Client: What surface of the target does the binder cover?

Consultant: The target is a PilZ domain-containing protein from Candidatus Omnitrophota. The binder, a 68-residue minibinder, lays two helices across a face of strands and an adjoining arginine-rich loop. The structures and binding effects we discuss are all inferred by computation, not observed.

Client: These are the sequences.

Target: MSQKVERRKYPRIRDENISIKLSGDGFDTITQSLDVSASGIYCKVDRPIPVMSRVQLVLSLPGKPNASHPITMNIDGVVVREHPVKKDGRVQYYDVAIFFNMLMPKERKSLIQYINSRVE

Starting binder: NRLRLSKKEIKKLGKRFKKILKRNRKASKRMDEAHAEGDEEAMEEAKDEFFDVMDDFQELEMAIMANQ

In silico complex, binder last:
């Protein structure tokens, strides 16, 4: 599983437990993660958000069962992928990948810590 | 210990950035193809490439910040 990830220092995990508030020019929406890494996040949104758009993310990382408090962080993001997913010619949702721009060391550490706890 | 980058270093970083952008476009095209065919395994592979691209952007960003 990890034997071919020599360039990737941080794992990508499939994790649907991070709550995401996405804000941009004229919109504000809430969704959940699908995949996450220390460098970015993949999720579904209910509207088009063009590639290279700047967005603000408020991530809510669930705490460990024993700790019980969530961790929230504010991240400046850049949309690097947007794809409409259609059924019967109608857009159902948009898949987006969002790069975490200028992620602060404290936030990056928290993300890595969260990801490592989910990888086991 | 430089506070600013030389012209040679700026050119080198620009080449890295262009290479990462090219990979991003290739990953997007592969994802479109996988989605059109309903190939779930190809979709996951293309998603891995997008995360690799994001990792590369973050590493480039950190390298720039380390030289300021």
């Amino acid at each position: 599983m990890s034997q071919k990830v020599e360039r990737r220092k941080y794992p990508r995990i499939r994790d649907e437990n991070i709550s995401i508030k996405l804000s941009g020019d004229g919109f504000d929406t809430i969704t959940q993660s699908l995949d996450v890494s220390a460098s970015g996040i993949y999720c579904k949104v209910d509207r088009p958000i063009p590639v290279m758009s700047r967005v603000q993310l408020v991530l809510s990382l669930p705490g460990k069962p024993n700790a019980s408090h969530p961790i929230t962080m504010n991240i400046d993001g850049v949309v690097v992928r947007e794809h409409p997913v259609k059924k019967d010619g109608r857009v159902q949702y948009y898949d987006v990948a969002i790069f975490f721009n200028m992620l602060m060391p404290k936030e990056r550490k928290s993300l890595i810590q969260y990801i490592n706890s989910r990888v086991e | 210990n430089r506070l600013r980058l030389s012209k040679k270093e700026i050119k080198k970083l620009g080449k890295r950035f262009k290479k990462i952008l090219k990979r991003n476009r290739k990953a997007s095209k592969r994802m479109d193809e996988a989605h059109a065919e309903g190939d779930e395994e190809a979709m996951e592979e293309a998603k891995d490439e997008f995360f690799d691209v994001m990792d590369d952007f973050q590493e480039l960003e950190m390298a720039i910040m380390a030289n300021q």

Each candidate makes replacements in the incumbent, the best binder so far. What would you expect F51→R with E61→A to do to binding?

Consultant: Probably weaken it greatly, with no reliable binding pose predicted. Binder F51, in the second helix, rests against target R12, D35, V36, S37, I41 and Y42, while E61 touches target F99 and M102. Arginine may be unwelcome beside target R12, but either replacement could be responsible.

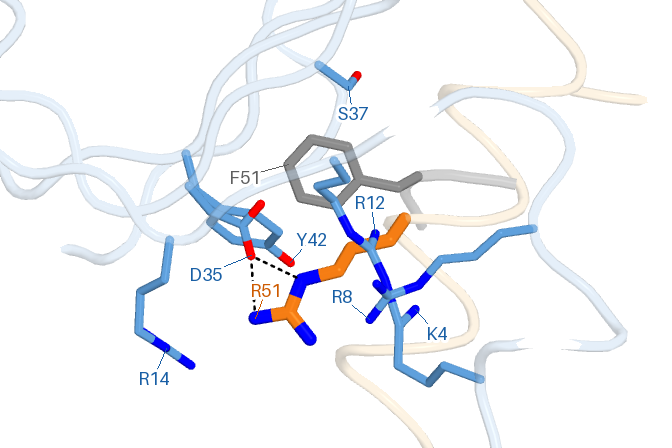
F51→R near target R8, R12, D35 and Y42, with the old side chain gray, the new one orange and target residues blue. Each close-up shows one of several predicted models, with close polar atoms joined by dashes; the discussion ignores those that don't recur across predictions.

Client: Does the candidate with F51→D and F57→Y bind less well than the incumbent?

Consultant: Yes, far less well by prediction, and without a dependable pose. Aspartate might seem suited to the nearby target arginines, but it cannot cover the surface a phenyl ring does. Tyrosine also adds a hydroxyl where binder F57 meets target F99.

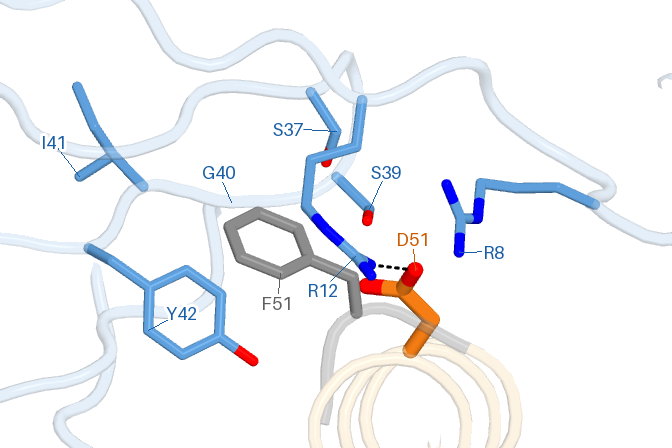
F51→D near target R8, R12, S37 and Y42.

Client: What's the effect of S28→R, D48→E and M54→I?

Consultant: Negative, and strongly so in the model, which finds no convincing pose. Binder S28 hydrogen-bonds to target R81, so arginine would bring like charges together. D48 pairs with target R12, and flexible M54 lies over target S39, G40, V80 and F99, where branched isoleucine may fit poorly.

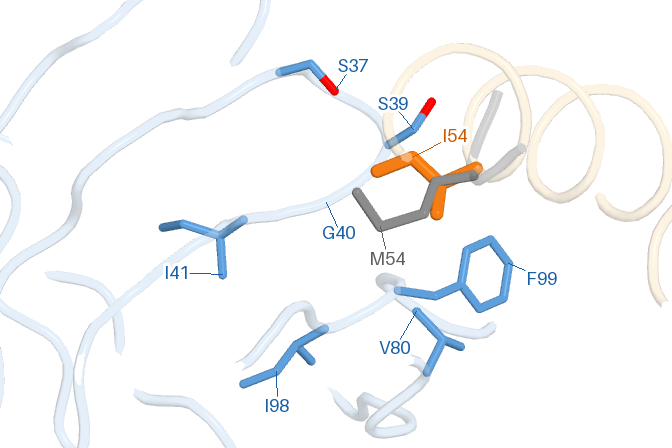
M54→I near target S39, G40, V80 and F99.

Client: Should I expect S28→N with Q58→A to leave binding intact, or change it?

Consultant: Leave it about intact, as predicted, so the incumbent stays. Binder N28 keeps a hydrogen bond to target R81 and packs against it. Alanine gives up Q58's hydrogen bonds to target R108 and the A38 backbone, only grazing S39 and F99. A gain could be masking a loss.

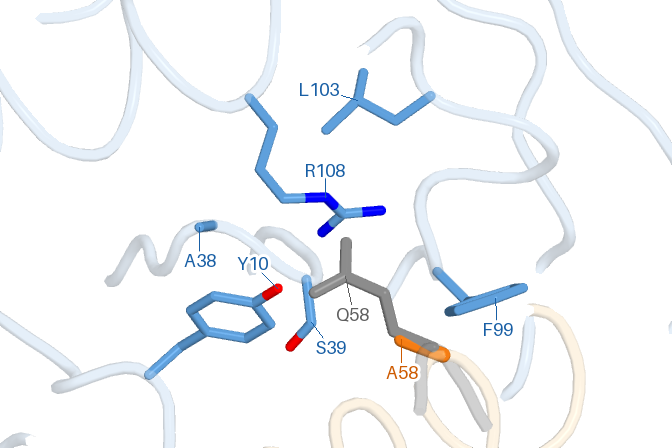
Q58→A near target A38, S39, F99 and R108.

Client: What happens to affinity with F51→D and E59→K?

Consultant: Predicted affinity falls steeply, and no pose is trustworthy. Binder E59 only brushes target R7, although lysine could repel it. Both candidates carrying F51→D fare very badly, which points toward the missing ring.

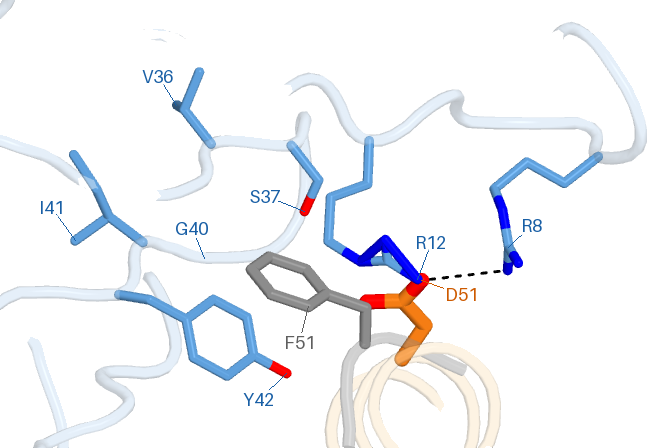
F51→D near target R12, V36, I41 and Y42.

Client: Identify the impact of F51→I with M54→A on binding strength.

Consultant: Computed strength decreases sharply, with no settled pose. Both side chains stay nonpolar but shrink, plausibly leaving a gap along target S37 to Y42, where the binder's F51 and M54 sit a helical turn apart.

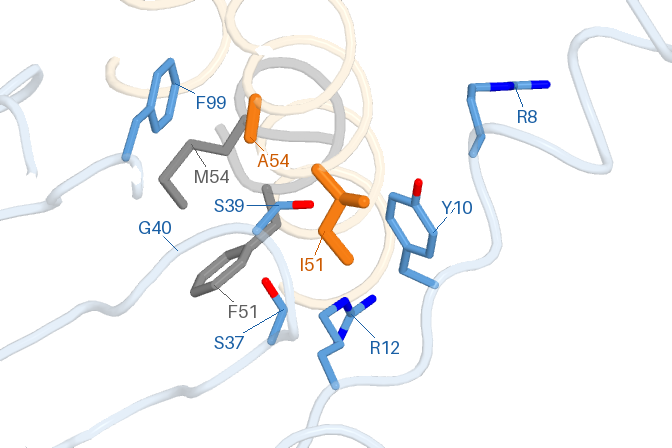
F51→I and M54→A near target R12, S37, G40 and F99.

Client: What would you expect from K47→E with E59→P?

Consultant: Probably much weaker binding, with the pose uncertain. Binder K47 rests on target Y42 and forms a salt bridge with D35, which glutamate would turn into repulsion. Proline, lacking a backbone amide hydrogen, could separately disrupt the second helix.

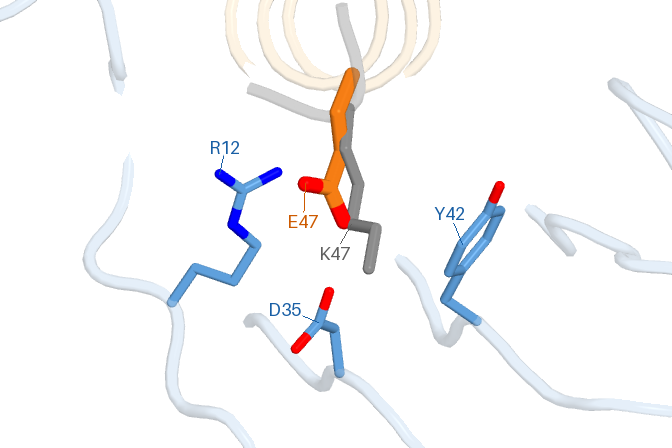
K47→E near target R12, D35 and Y42.

Client: Does S28→L with D55→P bind less well than the incumbent?

Consultant: Yes, far less well in the prediction, which yields no credible pose. Leucine's side chain cannot hydrogen-bond to target R81 as serine's does. Proline removes binder D55's salt bridge to target R8 and its side-chain bond to S39, and may kink the helix.

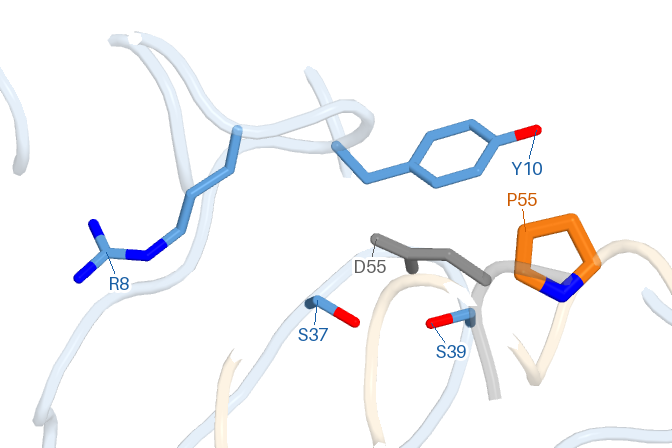
D55→P near target R8, Y10 and S39.

Client: What's the effect of S28→Y, K47→Y and F51→E?

Consultant: Negative, heavily, by computation, with no pose to rely on. The candidate crowds a large ring toward target R81, drops the salt bridge to target D35 and puts a charge in place of binder F51. Their shares cannot be separated.

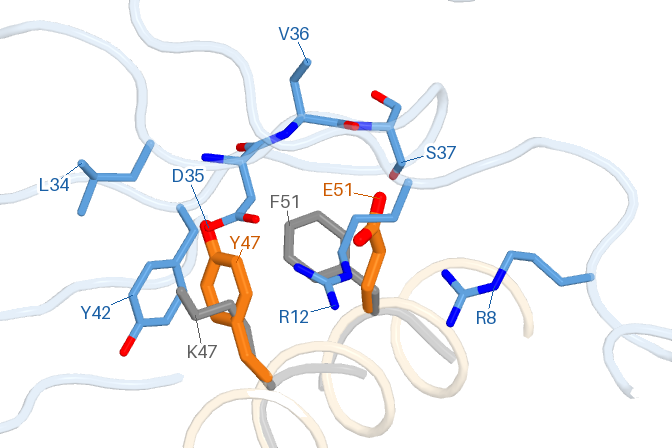
F51→E and K47→Y, laid onto the earlier design's pose, near target R12, D35 and Y42.

Client: Do E44→G, F51→V and M54→K leave binding intact?

Consultant: They are expected to change it much for the worse, leaving no clear pose. Glycine forfeits binder E44's salt bridges to target R12 and R14. Valine covers less than phenylalanine, and lysine brings a charge toward the nonpolar target V80 and F99.

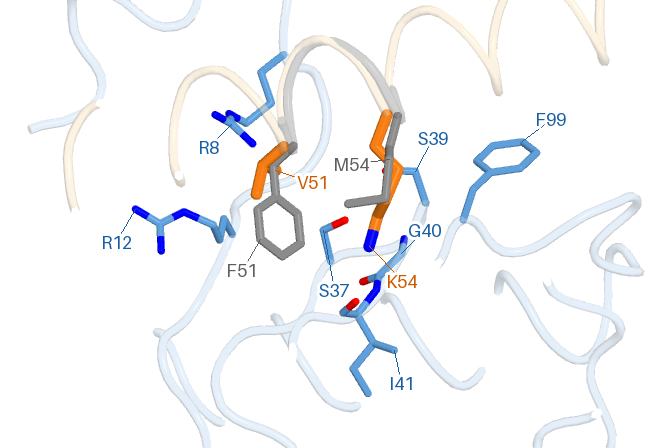
F51→V and M54→K, laid onto the earlier design's pose, near target R12, G40, I41 and F99.

Client: What happens to affinity with S28→N alone?

Consultant: Modelled affinity rises, and this becomes the incumbent. Asparagine, in the first helix, hydrogen-bonds to target R81 as serine does, so that contact alone doesn't explain the gain. The helices may seat better: binder M31 now meets target Y42, and F50 reaches V80 and A97, though M54 leaves S39. This also suggests that Q58→A cancels the benefit in the earlier pairing.

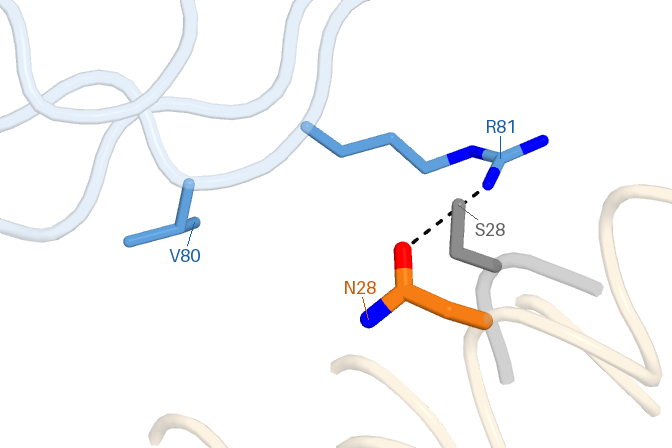
S28→N near target V80 and R81.

Client: Identify the impact of F51→H, D55→T and E61→I.

Consultant: Predicted binding strength decreases greatly. Histidine hydrogen-bonds to target S37 but loses the phenyl ring's contact with D35 and Y42. Threonine keeps a bond to target S39 without the salt bridge to R8, and isoleucine trades a bond to the target's M102 backbone for contact with F99. The losses are spread along the helix.

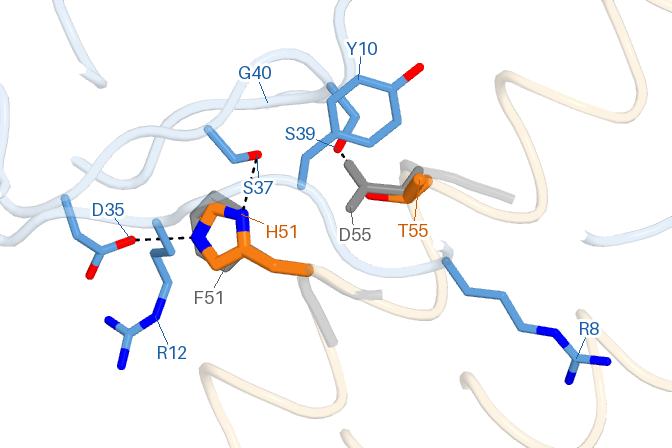
F51→H and D55→T near target R8, R12, S37 and S39.

Client: What would E44→F with M54→W do to binding?

Consultant: Probably weaken it. Phenylalanine hardly reaches target R12, whereas binder E44 pairs with both R12 and R14. Tryptophan keeps target F99 and gains V80 but leaves G40, and binder D55 loses its salt bridge to R8. The added bulk apparently doesn't repay the lost charge pairs.

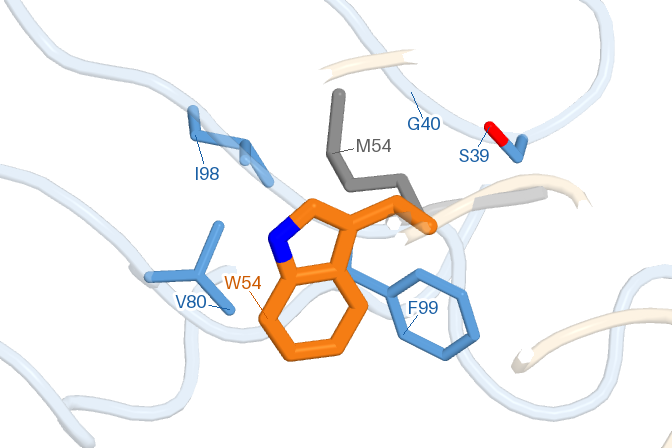
M54→W near target G40, V80 and F99.

Client: Does H35→Q with D52→G bind less well than the incumbent?

Consultant: No, it is predicted to bind better, and takes over as incumbent. Binder H35 simply leans on target H83. Glutamine, whose amide both donates and accepts hydrogen bonds, keeps that contact and bonds to target Y42, R81 and H83. Glycine gives up a salt bridge to target R8, so glutamine is the likelier source of the gain, though it isn't tested alone.

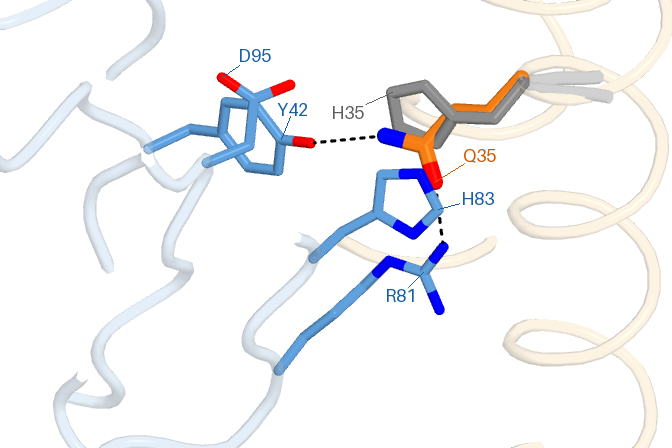
H35→Q near target Y42, R81, H83 and D95.

Client: How does Q35→M with F51→E affect binding?

Consultant: Negatively, by a wide predicted margin. Methionine still touches target H83 but makes none of glutamine's hydrogen bonds. Glutamate lies against target R8 and R12 and bonds to S37, yet abandons D35, V36, I41 and Y42. A polar bond seems a poor substitute for broad packing.

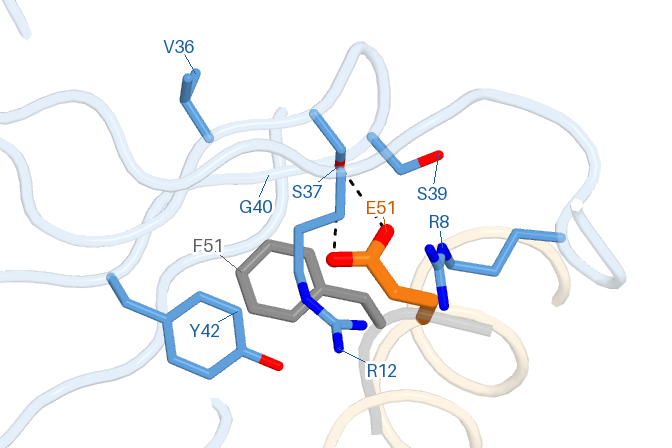
F51→E near target R8, R12, S37 and Y42.

Client: Should E61→L with M65→R leave binding intact, or change it?

Consultant: Leave it essentially intact, the model says, and the incumbent stands. Both binder positions let go of target M102, but leucine settles on target F99 and arginine hydrogen-bonds to the N101 backbone. This end of the second helix appears to accept alternative contacts.

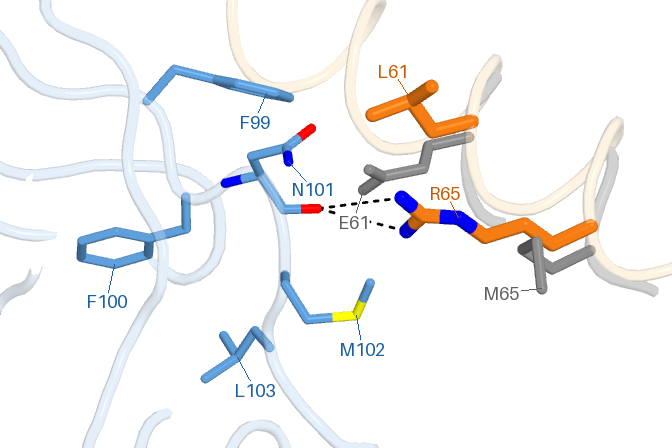
E61→L and M65→R near target F99, N101 and M102.

Client: What happens to affinity with F17→L, R30→M and F50→L?

Consultant: Computed affinity rises, giving a new incumbent. Binder position 17 has no lasting target contact either way, and M30 only skims target R7. Leucine at 50 keeps target R81 and A97 and exchanges V80 for Y42. Binder N24 and N28 gain hydrogen bonds to the target's V80 backbone, while Q35 leaves H83. The smaller leucine may let the first helix settle differently, but the credit belongs to the set.

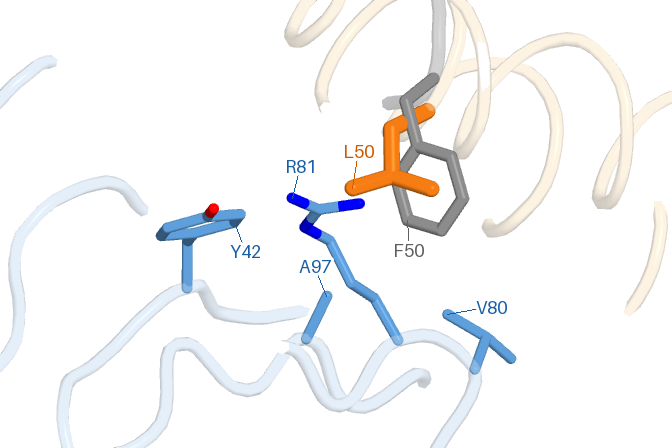
F50→L near target Y42, V80, R81 and A97.

Client: Identify the impact of E49→D, M54→F and F57→Q.

Consultant: Expected binding strength decreases. Aspartate keeps the salt bridge to target R7, and phenylalanine keeps methionine's contacts while adding target I98. Glutamine, however, retains only target F99, losing M52 and V80, and binder N24 and N28 lose their bonds to the V80 backbone. Lost nonpolar cover at 57 or extra bulk at 54 could each contribute.

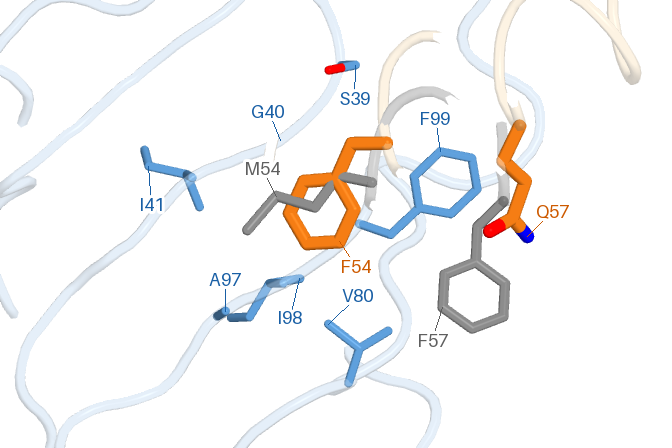
M54→F and F57→Q near target G40, V80, I98 and F99.

Client: What would you expect D32→N to do to binding, if anything?

Consultant: Probably nothing, so the incumbent remains. Binder D32 makes a salt bridge with target R81 and a hydrogen bond to H83. Asparagine hydrogen-bonds to both, suggesting that the charge is dispensable when those bonds survive.

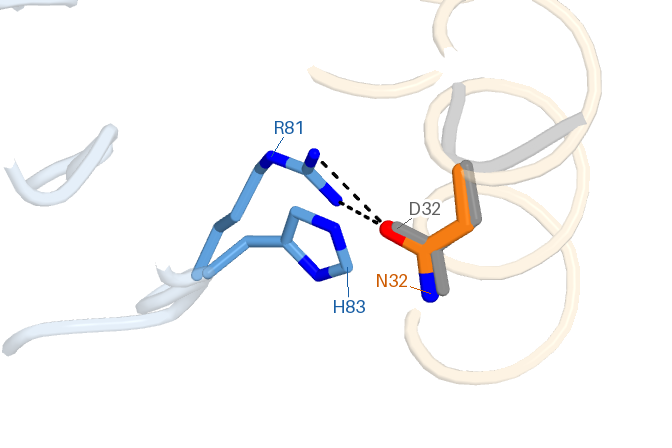
D32→N near target R81 and H83.

Client: Which design is best overall?

Consultant: The one carrying F17→L, S28→N, R30→M, H35→Q, F50→L and D52→G. It is predicted to bind far better than the starting binder, with a confidently modelled interface.

Final binder: NRLRLSKKEIKKLGKRLKKILKRNRKANKMMDEAQAEGDEEAMEEAKDELFGVMDDFQELEMAIMANQ

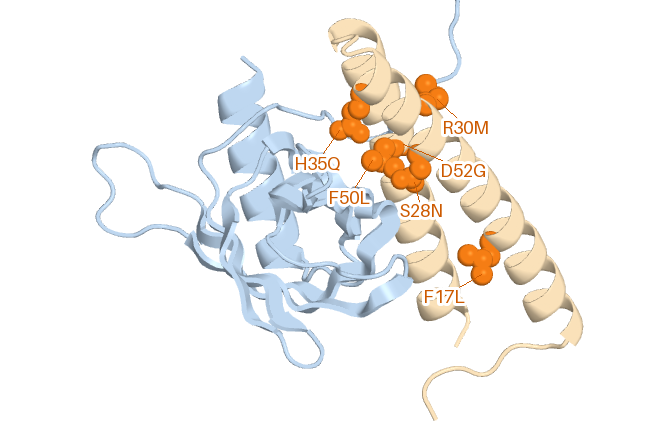
The final complex, with the target pale blue, the binder pale orange and side chains that differ from the start as orange spheres.

Client: So what does this target want from a binder?

Consultant: The predictions favor a nonpolar center on the second helix. Binder F51 spans target R12 and the stretch from D35 to Y42, M54 covers G40, V80, A97 and F99, and L50 and F57 flank them. Every candidate replacing F51 fares far worse, and every one replacing M54 loses ground, although all carry other replacements too.

Around that center, they favor hydrogen-bonding side chains on the first helix: N28 toward target V80 and R81, Q35 toward R81 and D95 in the final model, and aspartate or asparagine at 32. On the second helix, the favored design keeps acidic E44 and D48 facing the target's arginine-rich loop, K47 against target D35, D55 bonded to S39, and Q58 reaching R108 and the target backbone. Binder positions 61 and 65 look more forgiving.

The predictions argue against charged, polar or smaller residues at 51, reshaping 54, large side chains at 28, prolines within the second helix, and giving up the charge pairs at 44 and 47.